# Nanobody substitutions against a D-alanyl carrier protein

The target was a D-alanyl carrier protein from Actinomycetes.

Target sequence: MDVRAELTEFLSGATGDRIGPDEDYFARGLVNSLFALELVTFVERRFGLAVEVEDLDLDHFRTINRLTDFVHMKTAA

Starting nanobody, numbered sequentially rather than by an antibody scheme: QVQLVESGGGSAQPGGSLRLSCAVSGSGFEVIRAGWFRQAPGKQRELVARIIVVGDRTNYADSVKGRFTISRDNGWNTVYLQSNSLKPEDSAVYYCNVFVNDDSSYRGYDYWGQGTQVTVSS

Predicted complex (target, then binder):
């Protein structure tokens, strides 16, 4: 499973814009706090993980690469 | 599966109006984004209007701002494009597009309608 490719596909599809792997999509206005809830739900369901309250650091969710690293960290056995 | 059927196309005079509809049918998915695109002969397909479900956030091509309005019903069973003050340059095949999250795979997928022709006389 290519986590970065999956996140890229979902975020680009959901926003209708191309998003580079290190682009801050909150700063670009592509994602706001309401949409962030959809993103968390997608990540939990697609990758079979639980996002805890202490994980809700926007730095984890700010770019595709950071979110990729977060998913790898949460799914490492 | 998701099926999209456009309607409401046809001929109009300059300054006229058409309301395009896109019926979204099927089950087992959540609509995340919907939009209308258009393609005139010899041109690339271009975005006309987009709406993101969360917050009803809209975006329009500069060429249609103030004239076209994208909207939807409460259940996202139908997405609309109200096309006012039509010009000959608006003549194109209009395509409905939705991006969904599939409830089984939890993957995102784009779906496209077959298109509806809009023709504005010169």
């Amino acid at each position: 499973m290519d986590v970065r490719a999956e996140l890229t596909e979902f975020l680009s599809g959901a926003t209708g814009d191309r998003i580079g792997p290190d682009e801050d999509y909150f700063a670009r206005g592509l994602v706001n706090s309401l949409f962030a809830l959809e993103l968390v739900t997608f990540v939990e369901r697609r990758f079979g993980l639980a996002v805890e309250v202490e994980d809700l650091d926007l730095d984890h969710f700010r770019t595709i690469n950071r979110l990729t690293d977060f998913v790898h960290m949460k799914t490492a056995a | 599966q998701v099926q999209l059927v456009e309607s409401g196309g046809g001929s109009a005079q300059p300054g006229g109006s058409l309301r395009l509809s896109c019926a979204v049918s099927g089950s087992g998915f959540e609509v995340i984004r919907a939009g209308w695109f258009r393609q005139a002969p010899g041109k690339q397909r271009e975005l006309v209007a987009r709406i993101i479900v969360v917050g009803d956030r809209t975006n329009y091509a500069d060429s249609v701002k103030g004239r076209f309005t994208i909207s939807r019903d409460n259940g996202w069973n139908t997405v609309y494009l109200q096309s006012n003050s039509l010009k000959p340059e608006d003549s194109a095949v209009y395509y409905c597009n939705v991006f969904v999250n599939d409830d089984s795979s939890y993957r995102g997928y784009d779906y496209w309608g077959q298109g509806t022709q809009v023709t504005v006389s010169s």

All structures and binding effects described here were predicted by computation, not measured in a laboratory.

## The CDR2 and CDR3 loops

The first candidate combined I52M in CDR2 with F99L and R107N in CDR3. Ile52 had grazed target Ala14 and Thr15, and Phe99 had rested against target Phe10, Gly13 and Ala14. Arg107 had formed a salt bridge with target Glu9 while lying against the like-charged Arg46. The candidate ranked worse than the starting design and could not be placed reliably on the target. Losing the aromatic ring or the salt bridge may have mattered, but the effects could not be separated.

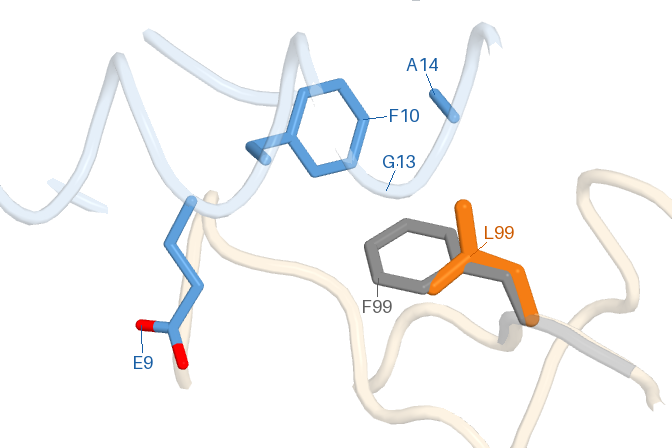
F99L laid onto the earlier pose near target Glu9, Phe10, Gly13 and Ala14, with the old side chain gray, the new one orange and target residues blue. Each close-up shows one of several predicted models, with close polar atoms joined by dashes; some don't hold up in repeat predictions, and the text doesn't count them.

S104N changed a CDR3 serine that had no steady contact with the target. Predicted affinity decreased, and the binding mode became uncertain. The contacts offered no explanation, although an effect on the loop's shape was possible. The starting design remained the parent sequence, the best so far and the basis for the next candidate.

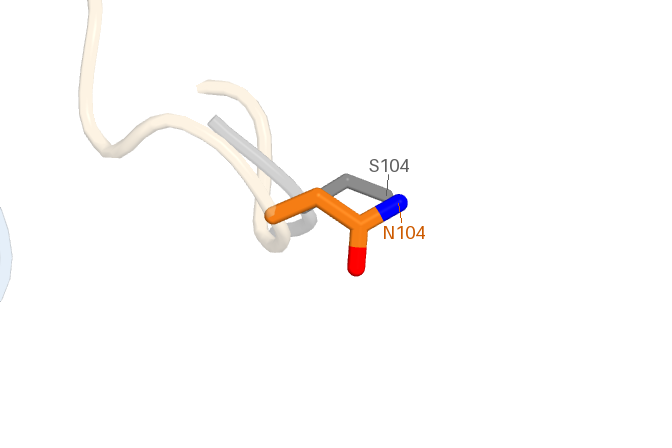
S104N laid onto the earlier pose, with no target residue close enough to draw.

## Around target Gly13 and Ala14

Next came I32R in CDR1, G55A in CDR2 and F99Y in CDR3. Ile32 had leaned on target Ala14, Gly55 had made no consistent contact, and Phe99 had covered target Phe10, Gly13 and Ala14. Predicted binding was far stronger, and this candidate became the parent sequence.

Arg32 kept the Ala14 contact and added a salt bridge to target Glu38. Ala55 brushed the target loop from Gly29 to Asn32, and Tyr99 settled on Gly13. The whole pose shifted: binder Arg50 lost its hydrogen bond and packing with target Gly16, while binder Val54 left target Leu34 and gained Ala14, Thr15 and Val31. A positive charge beside Glu38 was a plausible contributor, particularly as binder Glu30 had started out near that same acid, but no single substitution could be credited.

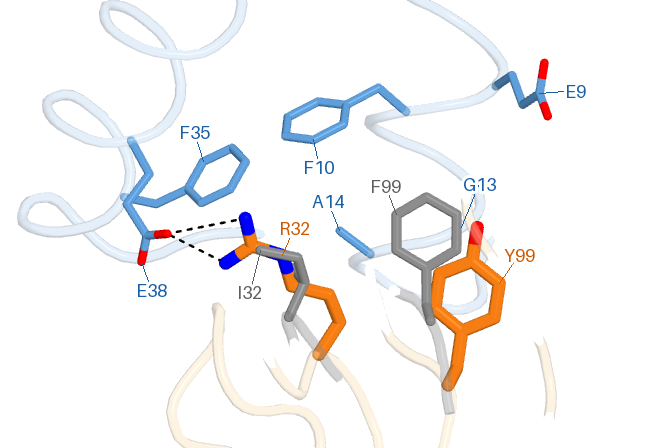
F99Y and I32R with target Glu9, Phe10, Gly13, Ala14, Phe35 and Glu38.

Y99H then replaced the tyrosine lying on target Gly13. The result was a large predicted loss, with no dependable pose. Glycine has no side chain and leaves the helix backbone exposed for a broad ring to lie against. Histidine, smaller and more polar, probably covered that surface poorly.

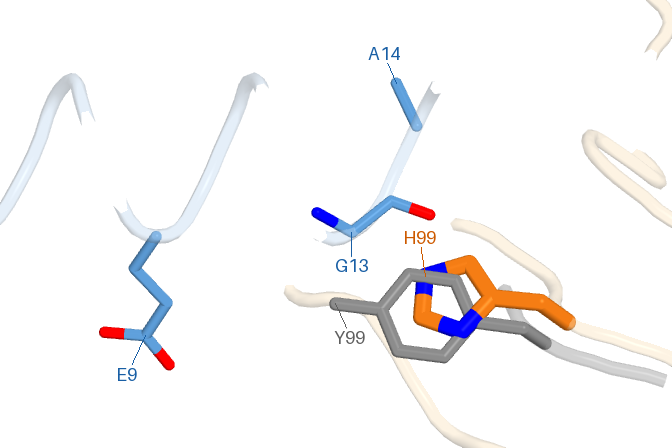
Y99H beside target Glu9, Gly13 and Ala14.

## The Phe35 and Phe42 patches

V54A trimmed a CDR2 valine that had touched target Ala14, Thr15, Val31 and Phe35, and whose backbone had hydrogen-bonded to that of target Asn32. The substitution was predicted to boost binding and was carried forward. Ala54 gave up Ala14 and Thr15 but retained Val31, Phe35 and the backbone bond, while binder Tyr106 picked up contact with target Arg46. Valine's branched side chain may have been a little bulky for a spot where the two backbones met, so that a smaller residue seated better despite touching less.

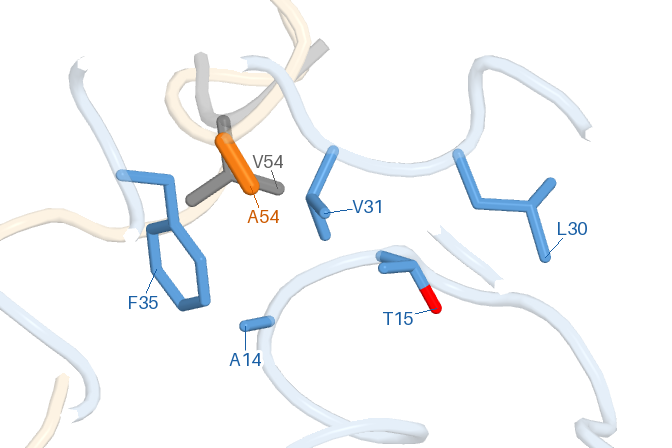
V54A among target Ala14, Thr15, Leu30, Val31 and Phe35.

In CDR3, Y106Q exchanged the ring that had lain across target Phe42, Arg45 and Arg46 for an amide. This candidate ranked worse. Gln106 still reached Phe42 and Arg45 but lost Arg46, and binder Arg107 now sat near the like charge of Arg46. A phenylalanine and the aliphatic stems of arginines can make a fairly greasy surface, which a polar amide probably suited less well.

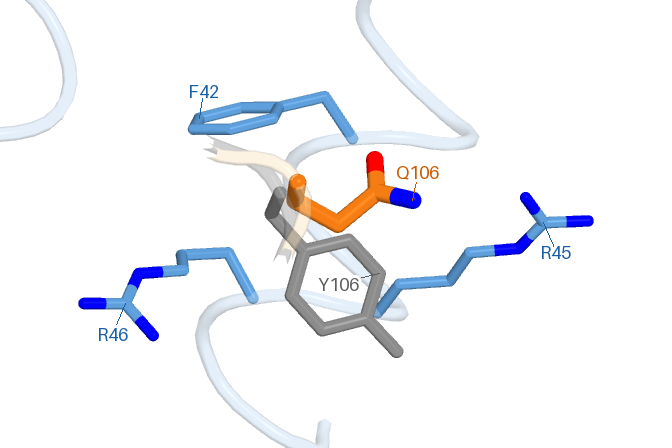
Y106Q against target Phe42, Arg45 and Arg46.

The following candidate carried R57L, Y99E and Y106D. Arg57 in CDR2 had hydrogen-bonded to the backbone of target Gly29, Tyr99 had covered target Gly13, and Tyr106 had occupied the Phe42 patch. Predicted affinity fell sharply, and no credible complex emerged. Leucine could not supply the side-chain hydrogen bond, and both rings had given way to acids that are costly to bury. Any of these could have contributed, and the target's nearby arginines were evidently not enough to rescue the added negative charge.

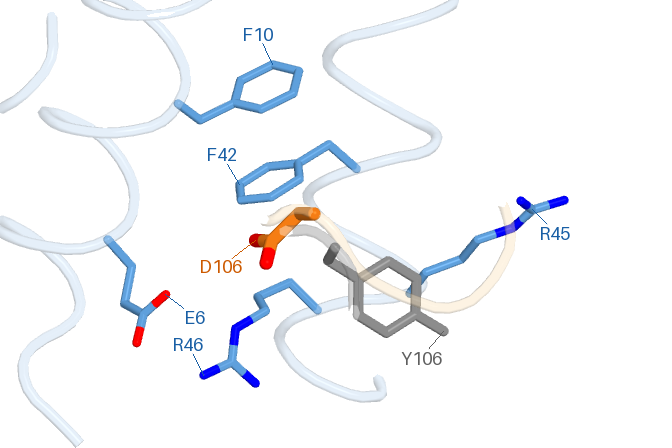
Y106D laid onto the earlier pose near target Glu6, Phe10, Phe42, Arg45 and Arg46.

## CDR1 and the neighbouring contacts

Y99N, made alone, put a short amide in place of the ring on target Gly13. It was predicted to diminish binding greatly, and the pose was left unresolved. Together with the histidine result, this suggested that hydrogen-bonding ability could not stand in for the size and flat face of tyrosine.

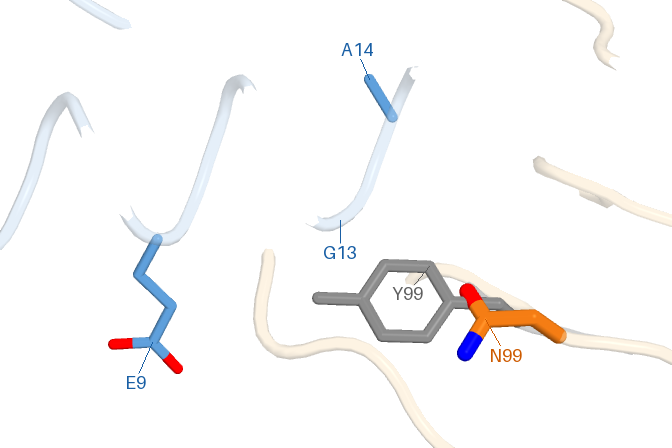
Y99N near target Glu9, Gly13 and Ala14.

R32N altered the CDR1 arginine that, in the parent sequence, lay against target Phe10 and Ala14 and paired with Glu38. The candidate ranked far worse and had no well-defined position on the target. Asparagine is neutral and much shorter, so it presumably lost both the salt bridge and the packing supplied by arginine's long stem. This was the most direct evidence that Arg32 mattered in the shifted pose.

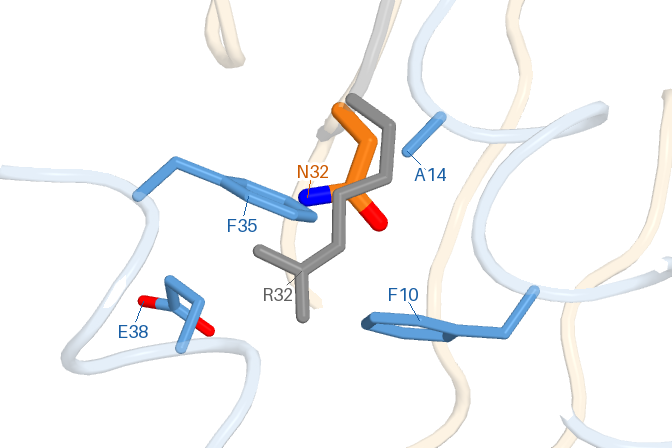
R32N with target Phe10, Ala14, Phe35 and Glu38.

Next door, binder Arg33 had donated a hydrogen bond to the backbone of target Gly13 and lain along Ala14 and Gly16. With R33W, predicted binding was much weaker, and the model found no convincing arrangement. Backbone carbonyls at the end of a helix make good partners for arginine's positive, hydrogen-bonding tip. A rigid, neutral indole was unlikely to reproduce that fit.

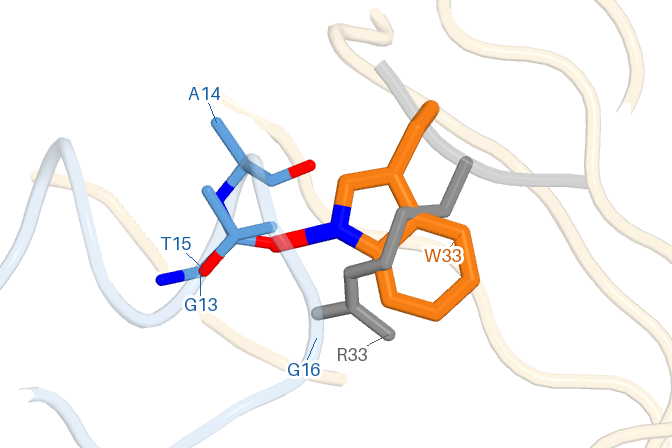
R33W beside target Gly13, Ala14, Thr15 and Gly16.

R32S, A54S and D56L were tested together. Arg32 had supplied the bridge to target Glu38 and contacts with Phe10 and Ala14, Ala54 had nestled against target Val31 and Phe35 with its backbone bonded to Asn32, and Asp56 had only skimmed target Asn32. A large predicted loss followed, without a trustworthy pose. Given the R32N result, removing the arginine could have been enough. A hydroxyl at the nonpolar position 54 might have added to the cost, but neither CDR2 substitution could be judged separately.

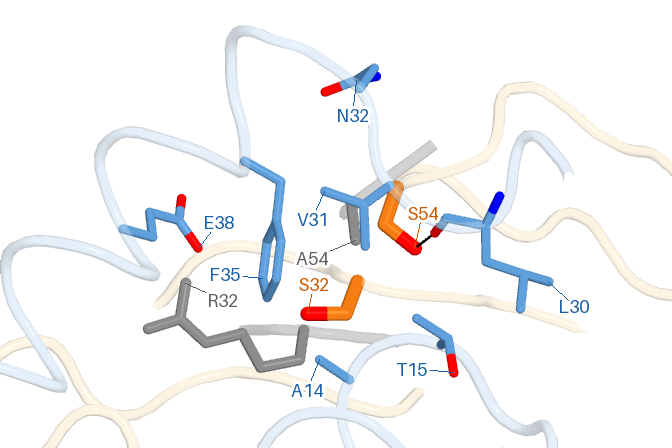
A54S and R32S with target Ala14, Thr15, Leu30, Val31, Asn32, Phe35 and Glu38.

Another candidate combined A54V, Y99F and Y109F. Ala54 had sat on target Val31 and Phe35 and Tyr99 on target Gly13, whereas Tyr109 in CDR3 had no persistent target contact. Conservative as the substitutions were, the candidate ranked far worse and its placement was unreliable. Valine at 54 had already proved less favorable than alanine, but it had been compatible with a defined pose. The hydroxyl of Tyr99 or Tyr109 might therefore have mattered too, though the contacts showed no role for either hydroxyl.

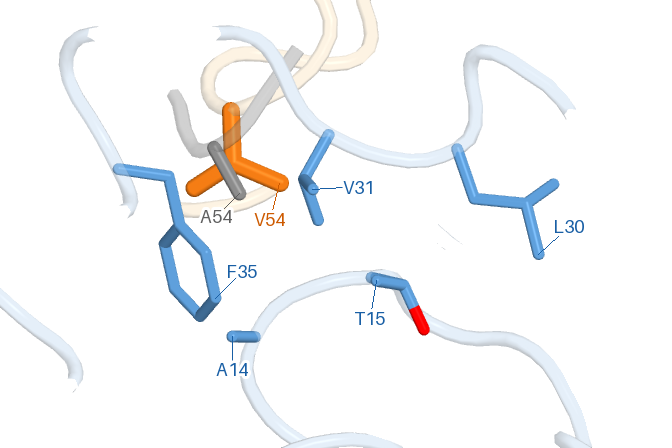
A54V among target Ala14, Thr15, Leu30, Val31 and Phe35.

A55V enlarged the CDR2 alanine that lightly touched target Gly29, Leu30, Val31 and Asn32. Predicted affinity decreased steeply, and no pose could be assigned with confidence. Light contact did not necessarily mean spare room. A branched side chain may have crowded the target loop or strained the CDR2 backbone next to the hydrogen bond made by Ala54.

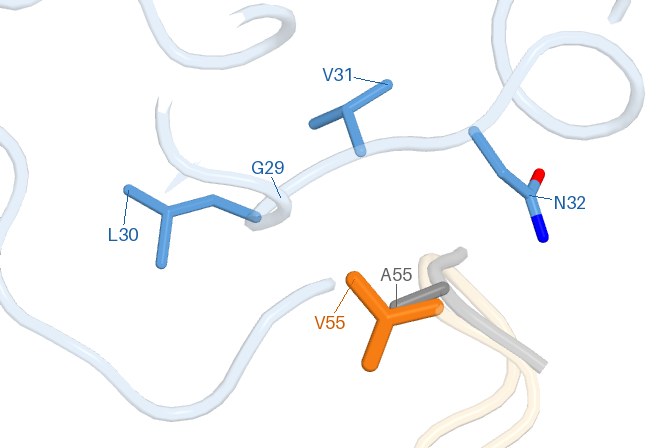
A55V facing target Gly29, Leu30, Val31 and Asn32.

R33Y, R50M and Y99F all fell around the end of the same target helix. Arg33 had bonded to the backbone of target Gly13 and touched Ala14 and Gly16, Arg50 in CDR2 had been at the fringe of Gly16, and Tyr99 had lain on Gly13. The combination was predicted to diminish binding severely, leaving the docking ambiguous. Replacing Arg33 with an aromatic residue echoed R33W and might alone have accounted for this, so little could be concluded about the other substitutions.

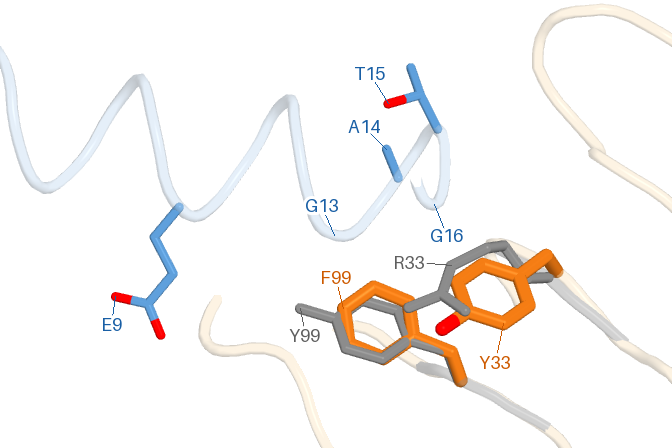
R33Y and Y99F laid onto the earlier pose near target Glu9, Gly13, Ala14, Thr15 and Gly16.

## The helices bearing Arg45 and Gly13

Y106L placed an aliphatic side chain where tyrosine had contacted target Phe42, Arg45 and Arg46. This brought a predicted gain, and the candidate became the parent sequence. Leu106 preserved all those contacts, and binder Asp103 acquired a hydrogen bond to target Arg45 involving the backbone. Set beside glutamine, leucine suggested that the patch favored nonpolar character without needing a ring. Its smaller size may also have let CDR3 settle closer.

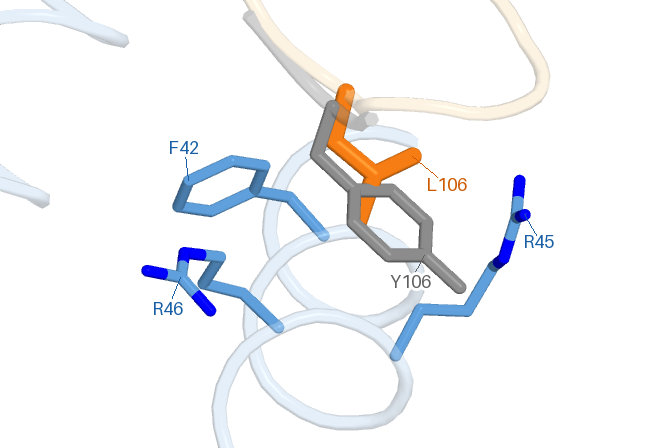
Y106L against target Phe42, Arg45 and Arg46.

R33Q offered a polar, neutral replacement for the arginine bonded to target Gly13 and resting on Ala14 and Gly16. Predicted binding was far weaker, again with no secure pose. Glutamine can donate hydrogen bonds and is not bulky, so the trouble with tryptophan and tyrosine was probably more than size. The site appeared to need arginine's reach, its charge or both.

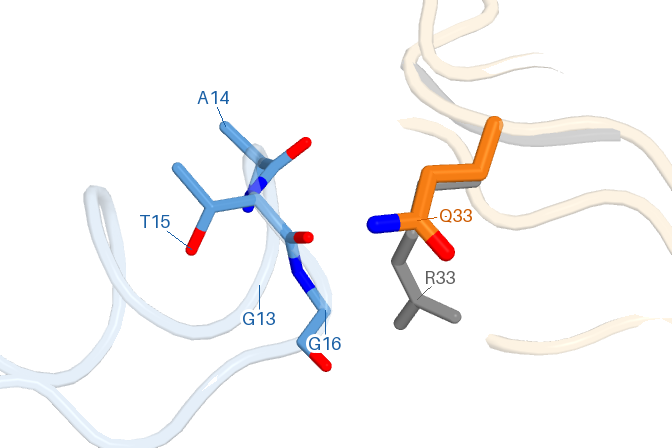
R33Q laid onto the earlier pose beside target Gly13, Ala14, Thr15 and Gly16.

D103Y, S104D and L106Y reworked the tip of CDR3. Asp103 had made the backbone hydrogen bond with target Arg45, Ser104 had just reached that same arginine, and Leu106 had spanned target Phe42, Arg45 and Arg46. The candidate ranked worse. Tyr103 made only a glancing contact with Arg45, and Asp104 had no steady partner. Tyr106 touched Phe42 and Arg45 and hydrogen-bonded to the latter, but lost Arg46. The new bond apparently did not repay what was given up, consistent with the earlier preference for leucine, although the blame could not be divided.

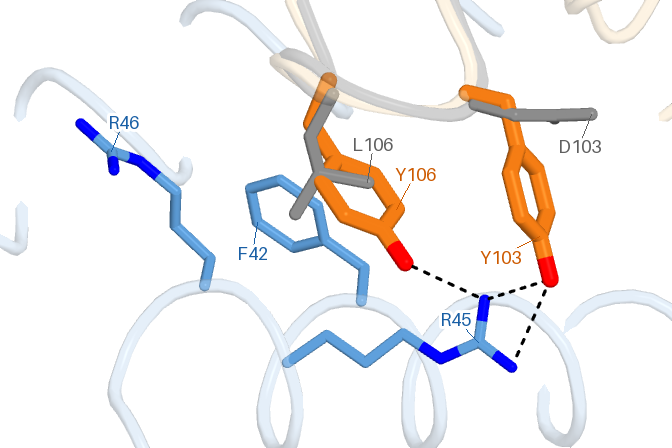
L106Y and D103Y with target Phe42, Arg45 and Arg46.

## The resulting complex

The best design was the Y106L candidate, which differed from the start by I32R, V54A, G55A, F99Y and Y106L. It ranked far better than the starting nanobody, and its interface was predicted with confidence.

Final sequence: QVQLVESGGGSAQPGGSLRLSCAVSGSGFEVRRAGWFRQAPGKQRELVARIIVAADRTNYADSVKGRFTISRDNGWNTVYLQSNSLKPEDSAVYYCNVYVNDDSSLRGYDYWGQGTQVTVSS

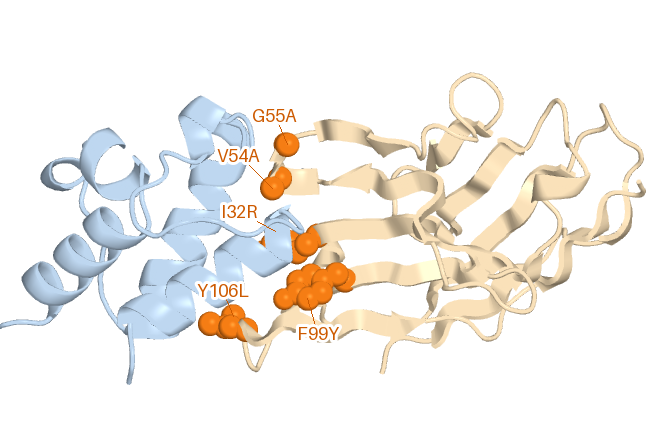
The whole final complex, with the target pale blue, the binder pale orange and the side chains that differ from the start as orange spheres.

## What this target wants from a binder

Around target Gly13 and Ala14, the predictions favored binder Arg32 reaching across to target Glu38, Arg33 bonding to the Gly13 backbone, and the broad ring of Tyr99 lying on Gly13. Every candidate that replaced one of these suffered a large predicted loss. Neutral residues at 32 and 33, and smaller polar ones at 99, were the clearest things to avoid.

Against the target loop from Gly29 to Asn32, the predictions favored small side chains. Alanine at binder positions 54 and 55 ranked better than valine, with Ala54 touching target Val31 and Phe35 and bonding backbone to backbone with Asn32. On target Phe42, Arg45 and Arg46, they favored a compact hydrophobic residue at binder position 106, with leucine ahead of tyrosine and tyrosine ahead of glutamine.

Binder Ile52 on target Thr15, Arg57 bonded to target Gly29, Asn101 on target Phe10 and Asp103 bonded to target Arg45 completed the modelled interface. None was varied alone, so the predictions left their side-chain requirements open.